User: The target is a bacterial DUF6841 domain-containing protein: MTTEAELAAWVREYSDHFGFSYHAKDPTMMRPYCHVPALGIGGGQVNLISTVEQSDARWAAAHAGLPDDYDHSVLHTVDVTFTSPTAAYVTVNCGRYNKAGEEYVNFDASYVVAQVEEGWRITAWIGHR

The starting binder is a nanobody, numbered sequentially like the target: QVQLQESGGGLVQPGGSLRLSCAASGSISRINIMGWYRQTPGNQRELVATINSGGSTNYADSLKGRFTISRENAENTVYLQMNSLKPEDTAIYYCKYIAIYGDFGVTDYWGQGTQVTVSS

In silico complex, binder last:
Amino acid sequence: MTTEAELAAWVREYSDHFGFSYHAKDPTMMRPYCHVPALGIGGGQVNLISTVEQSDARWAAAHAGLPDDYDHSVLHTVDVTFTSPTAAYVTVNCGRYNKAGEEYVNFDASYVVAQVEEGWRITAWIGHR
Amino acid sequence: QVQLQESGGGLVQPGGSLRLSCAASGSISRINIMGWYRQTPGNQRELVATINSGGSTNYADSLKGRFTISRENAENTVYLQMNSLKPEDTAIYYCKYIAIYGDFGVTDYWGQGTQVTVSS
């Protein structure tokens, strides 16, 4: 049974891999964290990610949204609420840092995560605001 | 639901300049990427330039120096200044908007396109 601390560590690993995938120029490195199908929810829209190719394109877009001097992300908080032993709602506060060591952006994000046959996966990304 | 309205296209002589604009309206995300792509008949749309909400730009290598992308975030409008235009720049220019929520890119939107014609 996964503990709150173990799931929080997995979410921090996910966040670290986002940075690593950007610097490696390889959005496919995010695949172990992402369920297909999955939902992107924000701006009054519910968008289905139904293929691996669609998922990869979403990560490529996220990389393209970063400034040229992006260095890494830090999850300042990770708040886990289990709804069952294999499902949770996770909310994070994330800071992004440039190569000069400055936090240039801070945001909240929420995820629905599930432990499927392959392990934990994000099944929905929920935008705040 | 984001709607994009392009303007500023037209006919221009080689060596001339045009400024394209694209205004985004509707459910505007805080983090987004706006940009321009162009298309000639029988070919796929190709990147011209993008600019994210933080002001970071990306250009197609062959267009760097002649084209400048900028944006006015208060009005959700992106501009493409095209200088030293050549006949090979003739194309339909499409505005693109990508909504990003947190760490994930959610949705692409395209404008209807504006024609740019460069002829002597």
């Amino acid at each position: 049974m996964t503990t709150e601390a173990e799931l929080a560590a997995w979410v921090r690993e996910y966040s670290d891999h986002f940075g690593f995938s950007y610097h490696a120029k390889d959005p496919t490195m995010m695949r172990p964290y992402c369920h297909v199908p999955a939902l992107g929810i924000g701006g009054g829209q519910v968008n289905l990610i139904s293929t691996v190719e669609q998922s990869d394109a979403r990560w490529a877009a996220a990389h393209a949204g970063l400034p040229d001097d992006y260095d890494h992300s830090v999850l300042h908080t990770v708040d886990v609420t289990f709804t069952s032993p294999t499902a949770a709602y996770v909310t994070v506060n994330c800071g992004r840092y440039n190569k000069a060591g400055e936090e240039y952006v801070n945001f909240d994000a929420s995820y629905v995560v599930a432990q499927v046959e392959e392990g934990w996966r994000i099944t929905a990304w929920i935008g705040h605001r | 639901q984001v709607q994009l309205q392009e303007s500023g296209g037209g006919l221009v002589q080689p060596g001339g300049s045009l400024r394209l604009s694209c205004a985004a309206s509707g459910s505007i995300s805080r983090i987004n990427i706006m940009g321009w792509y162009r298309q000639t008949p029988g070919n796929q749309r190709e990147l011209v330039a993008t600019i994210n909400s933080g002001g970071s730009t990306n250009y197609a290598d062959s267009l760097k120096g002649r084209f400048t992308i900028s944006r006015e975030n208060a009005e959700n409008t992106v501009y493409l200044q095209m200088n030293s235009l050549k006949p090979e720049d003739t194309a339909i220019y499409y505005c693109k908007y990508i909504a990003i929520y947190g760490d994930f890119g959610v949705t692409d939107y395209w404008g209807q396109g504006t024609q740019v014609t460069v002829s002597s």

Where do they meet?

Expert: The site spans the target's helical stretch from Ser55 to Gly65, the following loop, and strand and loop residues around Gly42, Tyr111 and Arg129. The binder makes most of its contacts through CDR3, where Phe104 rests against target Ile49, Arg58, Trp59 and Trp125. All structures here, and the binding effects judged from them, are computed rather than measured.

User: Binder Asp103 hydrogen-bonds to and lies against target Tyr14 and Tyr111. What does Asp103 to Ile do?

Expert: It is expected to reduce affinity sharply, and no reliable pose emerges. Isoleucine cannot accept hydrogen bonds from tyrosine hydroxyls, so the substitution probably removes an anchor.

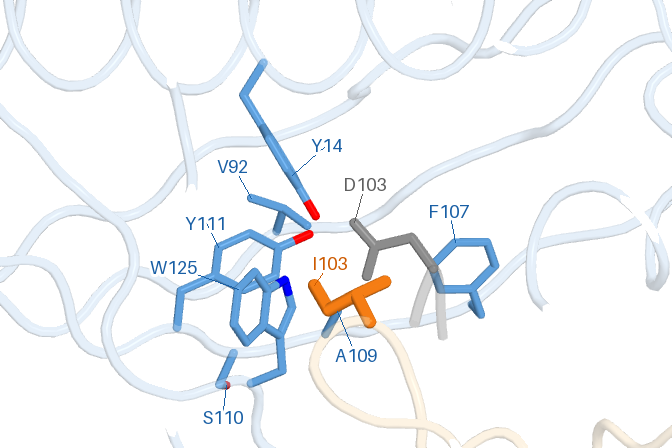
Asp103 to Ile, overlaid on the earlier pose near Tyr14 and Tyr111, with the old side chain gray, the new one orange and target residues blue. Throughout, dashed lines are the polar contacts of just the one model drawn; the discussion ignores those that don't recur across predictions.

User: Binder Tyr101 lies against target Gly42, Gly43 and Gly127 and hydrogen-bonds to the Gly43 backbone. What about Tyr101 to Val?

Expert: This design is less likely to bind, by the model, and its placement is uncertain. Glycines leave backbone exposed, which a flat ring may cover better than a short, branched side chain.

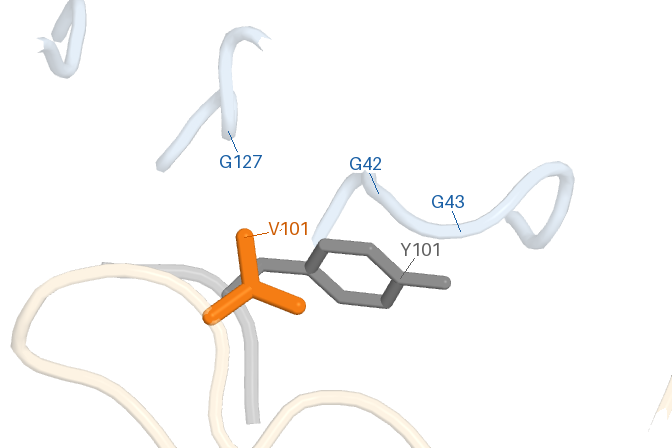
Tyr101 to Val beside target Gly42, Gly43 and Gly127.

User: And Tyr101 to Ile, at the same glycines?

Expert: Affinity is again expected to fall, with no dependable pose. Like valine, isoleucine lacks the ring and hydroxyl, so hydrophobicity alone seems insufficient. The starting sequence remains the best design so far.

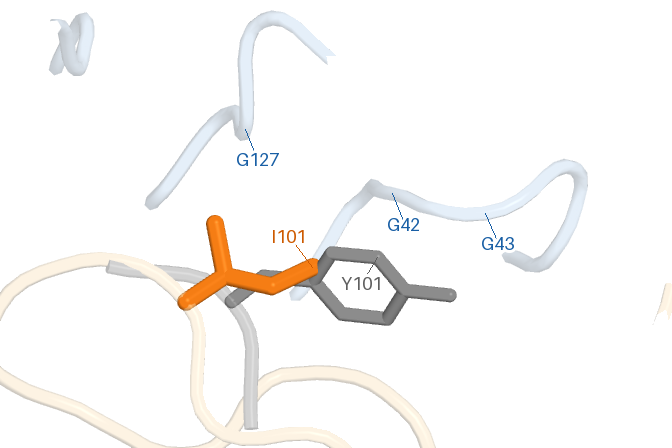
Tyr101 to Ile beside target Gly42, Gly43 and Gly127.

User: In CDR1, binder Arg30 rests against target Arg129. How does Arg30 to Met fare?

Expert: The model makes it more likely to bind, so it becomes the best design so far. Met30 contacts target Val105. Binder Ser56 gains a hydrogen bond to the target's Asp68 backbone and binder Val106 reaches Ala61, while Tyr101 trades Gly127 for Arg129 and binder Gly105 loses its bond to Arg58. Separating two positive charges plausibly helps.

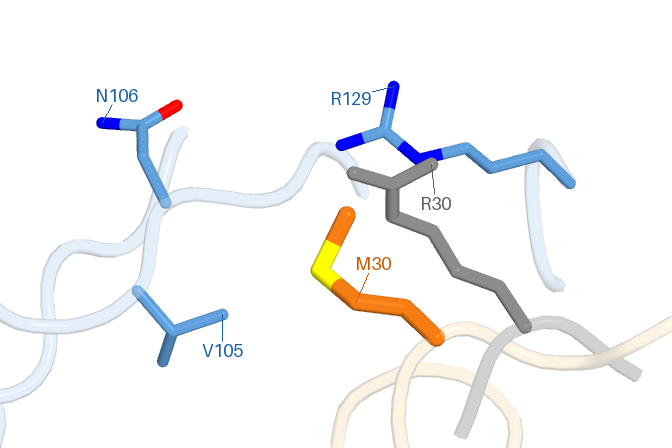
Arg30 to Met with target Val105 and Arg129.

User: Binder Tyr109, in CDR3, hydrogen-bonds to target Gln45. What happens with Tyr109 to Trp?

Expert: Binding becomes much less likely in the model, which finds no convincing pose. Tryptophan is bulkier and has no hydroxyl, so it may neither fit nor reproduce that bond.

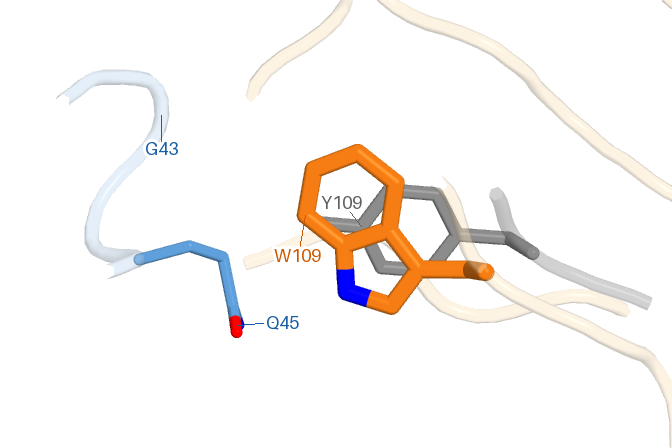
Tyr109 to Trp near target Gly43 and Gln45.

User: In CDR2, Ser56 hydrogen-bonds to both the backbone and side chain of target Asp68. What about Ser56 to Asn?

Expert: That is expected to reduce affinity, so serine stays. Asn56 keeps only the side-chain bond, and binder Met30, Asn52 and Val106 lose packing against target Val105, Gly65 and Ala61, respectively. The longer side chain may nudge the binder out of place.

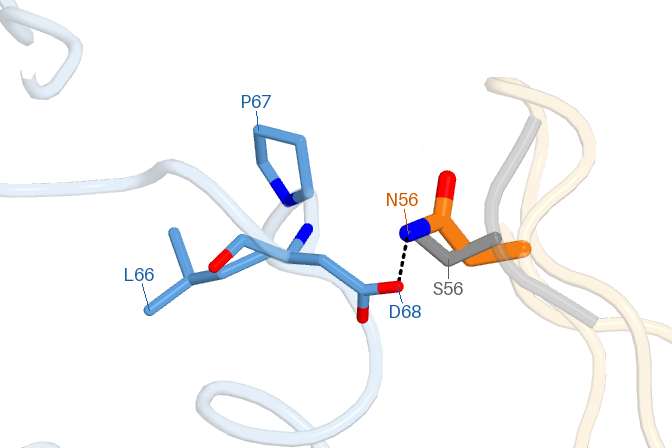
Ser56 to Asn beside target Leu66, Pro67 and Asp68.

User: Suppose Met30 to Asp, Val106 to Ile and Thr107 to Asn come together. Met30 touches target Val105. Val106 contacts Arg58 and Ala61, with a backbone bond to Arg58, while Thr107 touches Gln45 and hydrogen-bonds to Asn47.

Expert: Together they are expected to enhance affinity, and all three carry forward. Asp30 forms a salt bridge with target Arg129. Ile106 adds packing against Ala62 and a backbone bond to Asn47. Asn107 keeps threonine's contacts and also bonds to the Gly42 backbone, and binder Phe104 gains a backbone bond to Arg58. Complementary charge, fuller packing and extra hydrogen bonds could all contribute, but no single substitution can be credited.

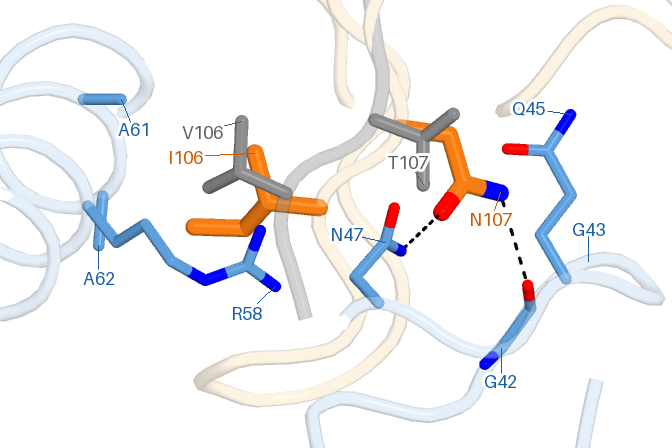
Val106 to Ile and Thr107 to Asn among target Gly42, Gln45, Asn47, Arg58, Ala61 and Ala62.

User: Binder Ile100, in CDR3, only grazes target Ala61, Ala62 and Gly65. What does Ile100 to Ser do?

Expert: The design is far less likely to bind, by the model, and has no trustworthy pose. Such faint contacts do not explain this; isoleucine may support the shape of CDR3.

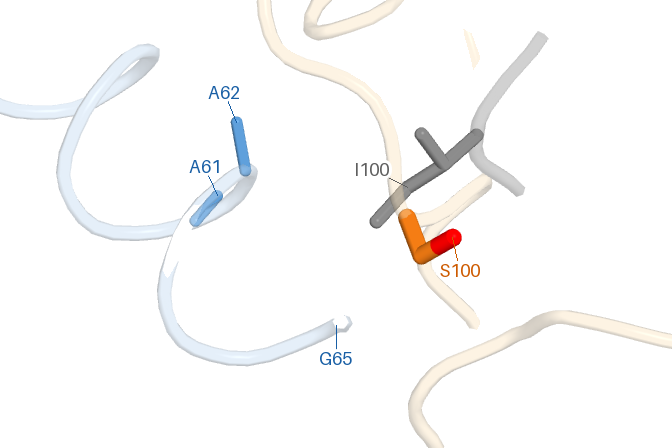
Ile100 to Ser, overlaid on the earlier pose near target Ala61, Ala62 and Gly65.

User: What about Ile31 to Val, Ile33 to Leu and Tyr101 to Asp together? Ile31 skims target Gly65, Arg96 and Val105, Ile33 rests on Ala64 and Gly65, and Tyr101 covers Gly42, Gly43 and Arg129.

Expert: A large drop in affinity is expected, so none is kept. The binder shifts: Val31 just brushes Gly65, Leu33 adds Ala61, and Asp101 only skims Arg96 and Val105. Binder Ile106 gains packing on Gly40 and Trp125, and Gly105 regains its Arg58 bond. However, Asp30 loses its salt bridge, and Phe104 loses both Ile49 and its Arg58 bond. Removing the Tyr101 ring may contribute, as the earlier substitutions there suggest, but the effects cannot be separated.

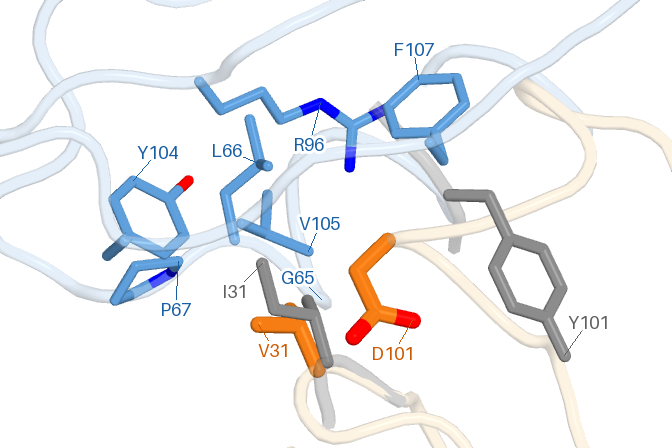
Tyr101 to Asp and Ile31 to Val near target Gly65, Arg96 and Val105, with the old binder overlaid on the new pose.

User: Binder Gly54, in CDR2, has no consistent contact with the target. How does Gly54 to Ala fare?

Expert: It is more likely to bind, by the model, and becomes the best design so far. The new methyl group meets target Pro67, probably adding a small nonpolar contact without crowding.

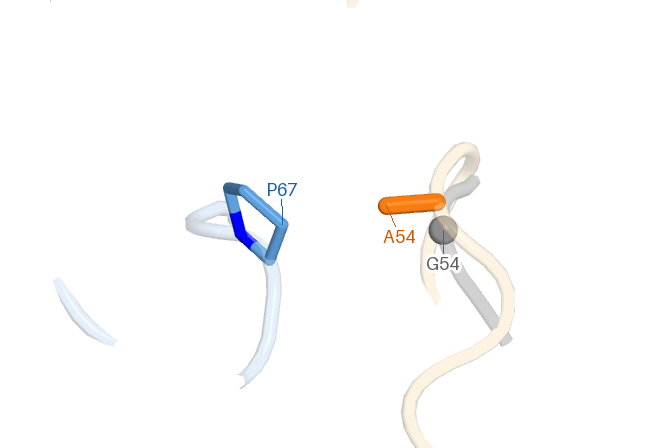
Gly54 to Ala beside target Pro67.

User: Binder Gly102, in CDR3, lightly brushes target Arg96 and Phe107. What about Gly102 to Leu?

Expert: Predicted affinity falls steeply, and no pose is reliable. Leucine may not fit, or the loop may need backbone angles that glycine adopts more easily.

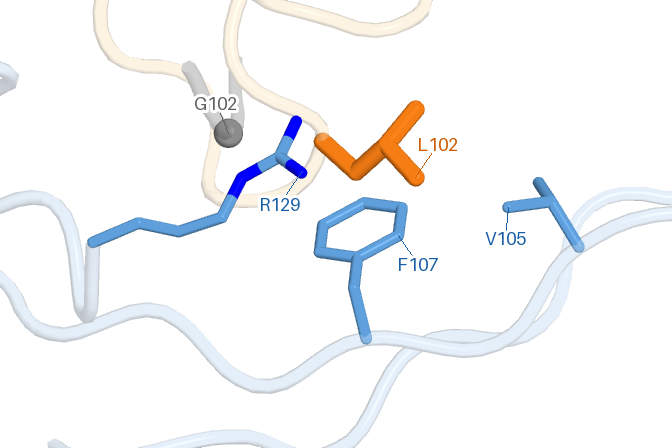
Gly102 to Leu near target Val105, Phe107 and Arg129.

User: Binder Ile106 sits against target Arg58, Ala61 and Ala62, and its backbone bonds to Asn47 and Arg58. What does Ile106 to Thr do?

Expert: The model rates this design much less likely to bind. Thr106 keeps both backbone bonds but loses the packing. Binder Phe104 also loses its Arg58 bond, although Asp103 gains packing on Tyr14. This face of the helix seems to prefer a nonpolar side chain.

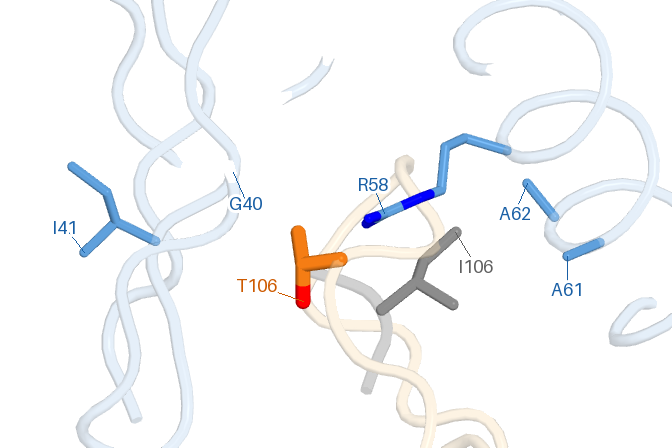
Ile106 to Thr near target Arg58, Ala61 and Ala62.

User: Consider Ile33 to Thr, Asn107 to Gln and Tyr109 to Thr. Ile33 rests on target Ala64 and Gly65, Asn107 bonds to Gly42 and Asn47 and touches Gln45, and Tyr109 bonds to Gln45.

Expert: The combination is expected to reduce affinity greatly, and yields no credible pose. Thr33 offers less nonpolar surface, Gln107 may overshoot its partners and Thr109 may fall short of Gln45. Which matters most is unresolved.

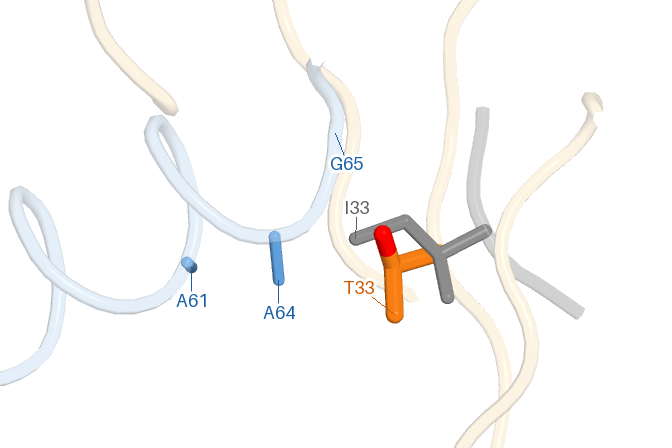
Ile33 to Thr near target Ala61, Ala64 and Gly65.

User: In the best design so far, Ile100 grazes target Ala61 and Gly65. What about Ile100 to Leu?

Expert: By the model, binding is far less likely. Leu100 brushes those residues and Ala62, but binder Ile106 loses its packing on Ala61 and Ala62, and Phe104 loses its Arg58 bond. Since leucine matches isoleucine in size, the branching pattern may be what positions the rest of CDR3.

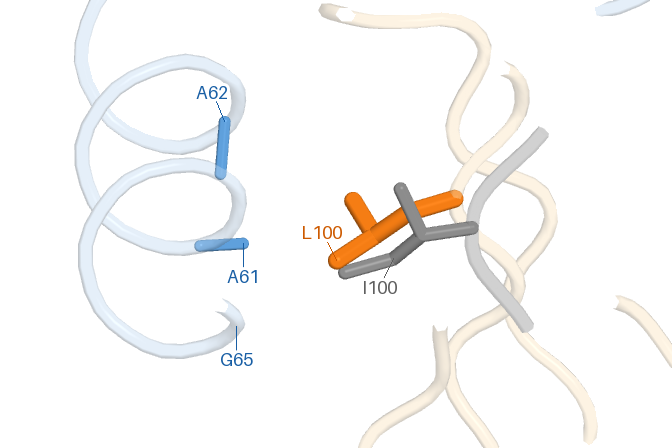
Ile100 to Leu near target Ala61, Ala62 and Gly65.

User: And Ile100 to Tyr, from the same light contacts?

Expert: It is expected to reduce affinity severely, with no clear pose. The ring may crowd the target helix. Together with serine and leucine, this suggests a need for isoleucine's particular shape.

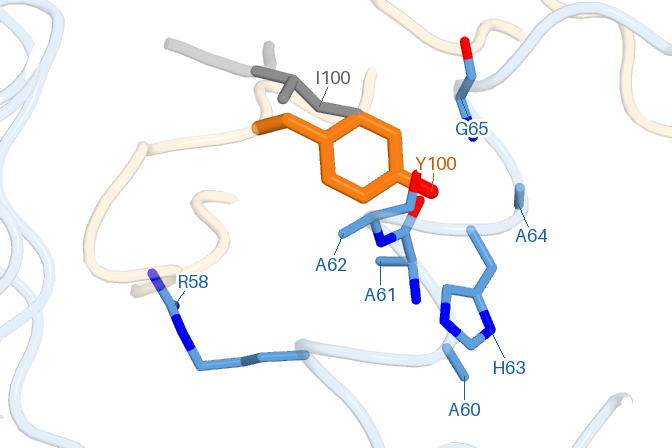
Ile100 to Tyr, overlaid on the earlier pose beside the target helix from Arg58 to Gly65.

User: Which design is best overall?

Expert: The one combining Arg30 to Asp, Gly54 to Ala, Val106 to Ile and Thr107 to Asn. Its interface is confidently predicted, and by the model it is far more likely to bind than the start.

Its sequence is: QVQLQESGGGLVQPGGSLRLSCAASGSISDINIMGWYRQTPGNQRELVATINSAGSTNYADSLKGRFTISRENAENTVYLQMNSLKPEDTAIYYCKYIAIYGDFGINDYWGQGTQVTVSS

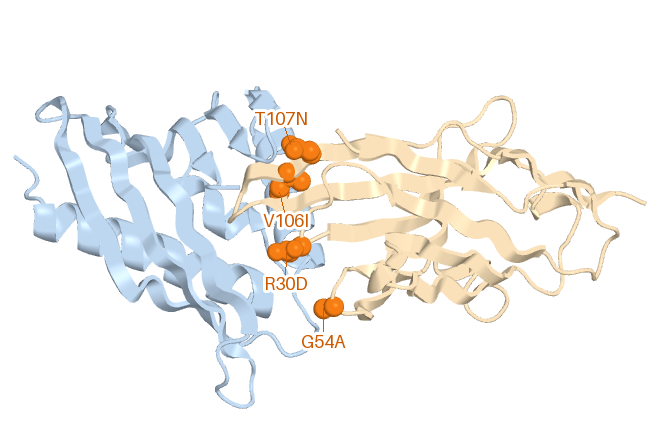
The final complex, with the target pale blue, the binder pale orange and side chains that differ from the start as orange spheres.

User: What does this target want from a binder?

Expert: The predictions favor an interface carried by CDR3. Binder Asp103 accepts hydrogen bonds from target Tyr14 and Tyr111, Tyr101 spreads its ring over Gly42 and Gly43, and nonpolar Ile106 fits against Arg58, Ala61 and Ala62. Asn107 and Tyr109 supply polar partners for the target's Gly42, Asn47 and Gln45. Aromatic Phe104 lies against Ile49, Trp59 and Trp125, though no design varies it.

Around that core, they favor a neutral or acidic binder residue 30 near target Arg129, a small nonpolar Ala54 at Pro67 and a short hydroxyl-bearing Ser56 at Asp68. They argue against losing the carboxylate at binder position 103 or the ring at 101, making 106 polar, adding bulk at 102 or 109, and replacing Ile100, however lightly it touches the target.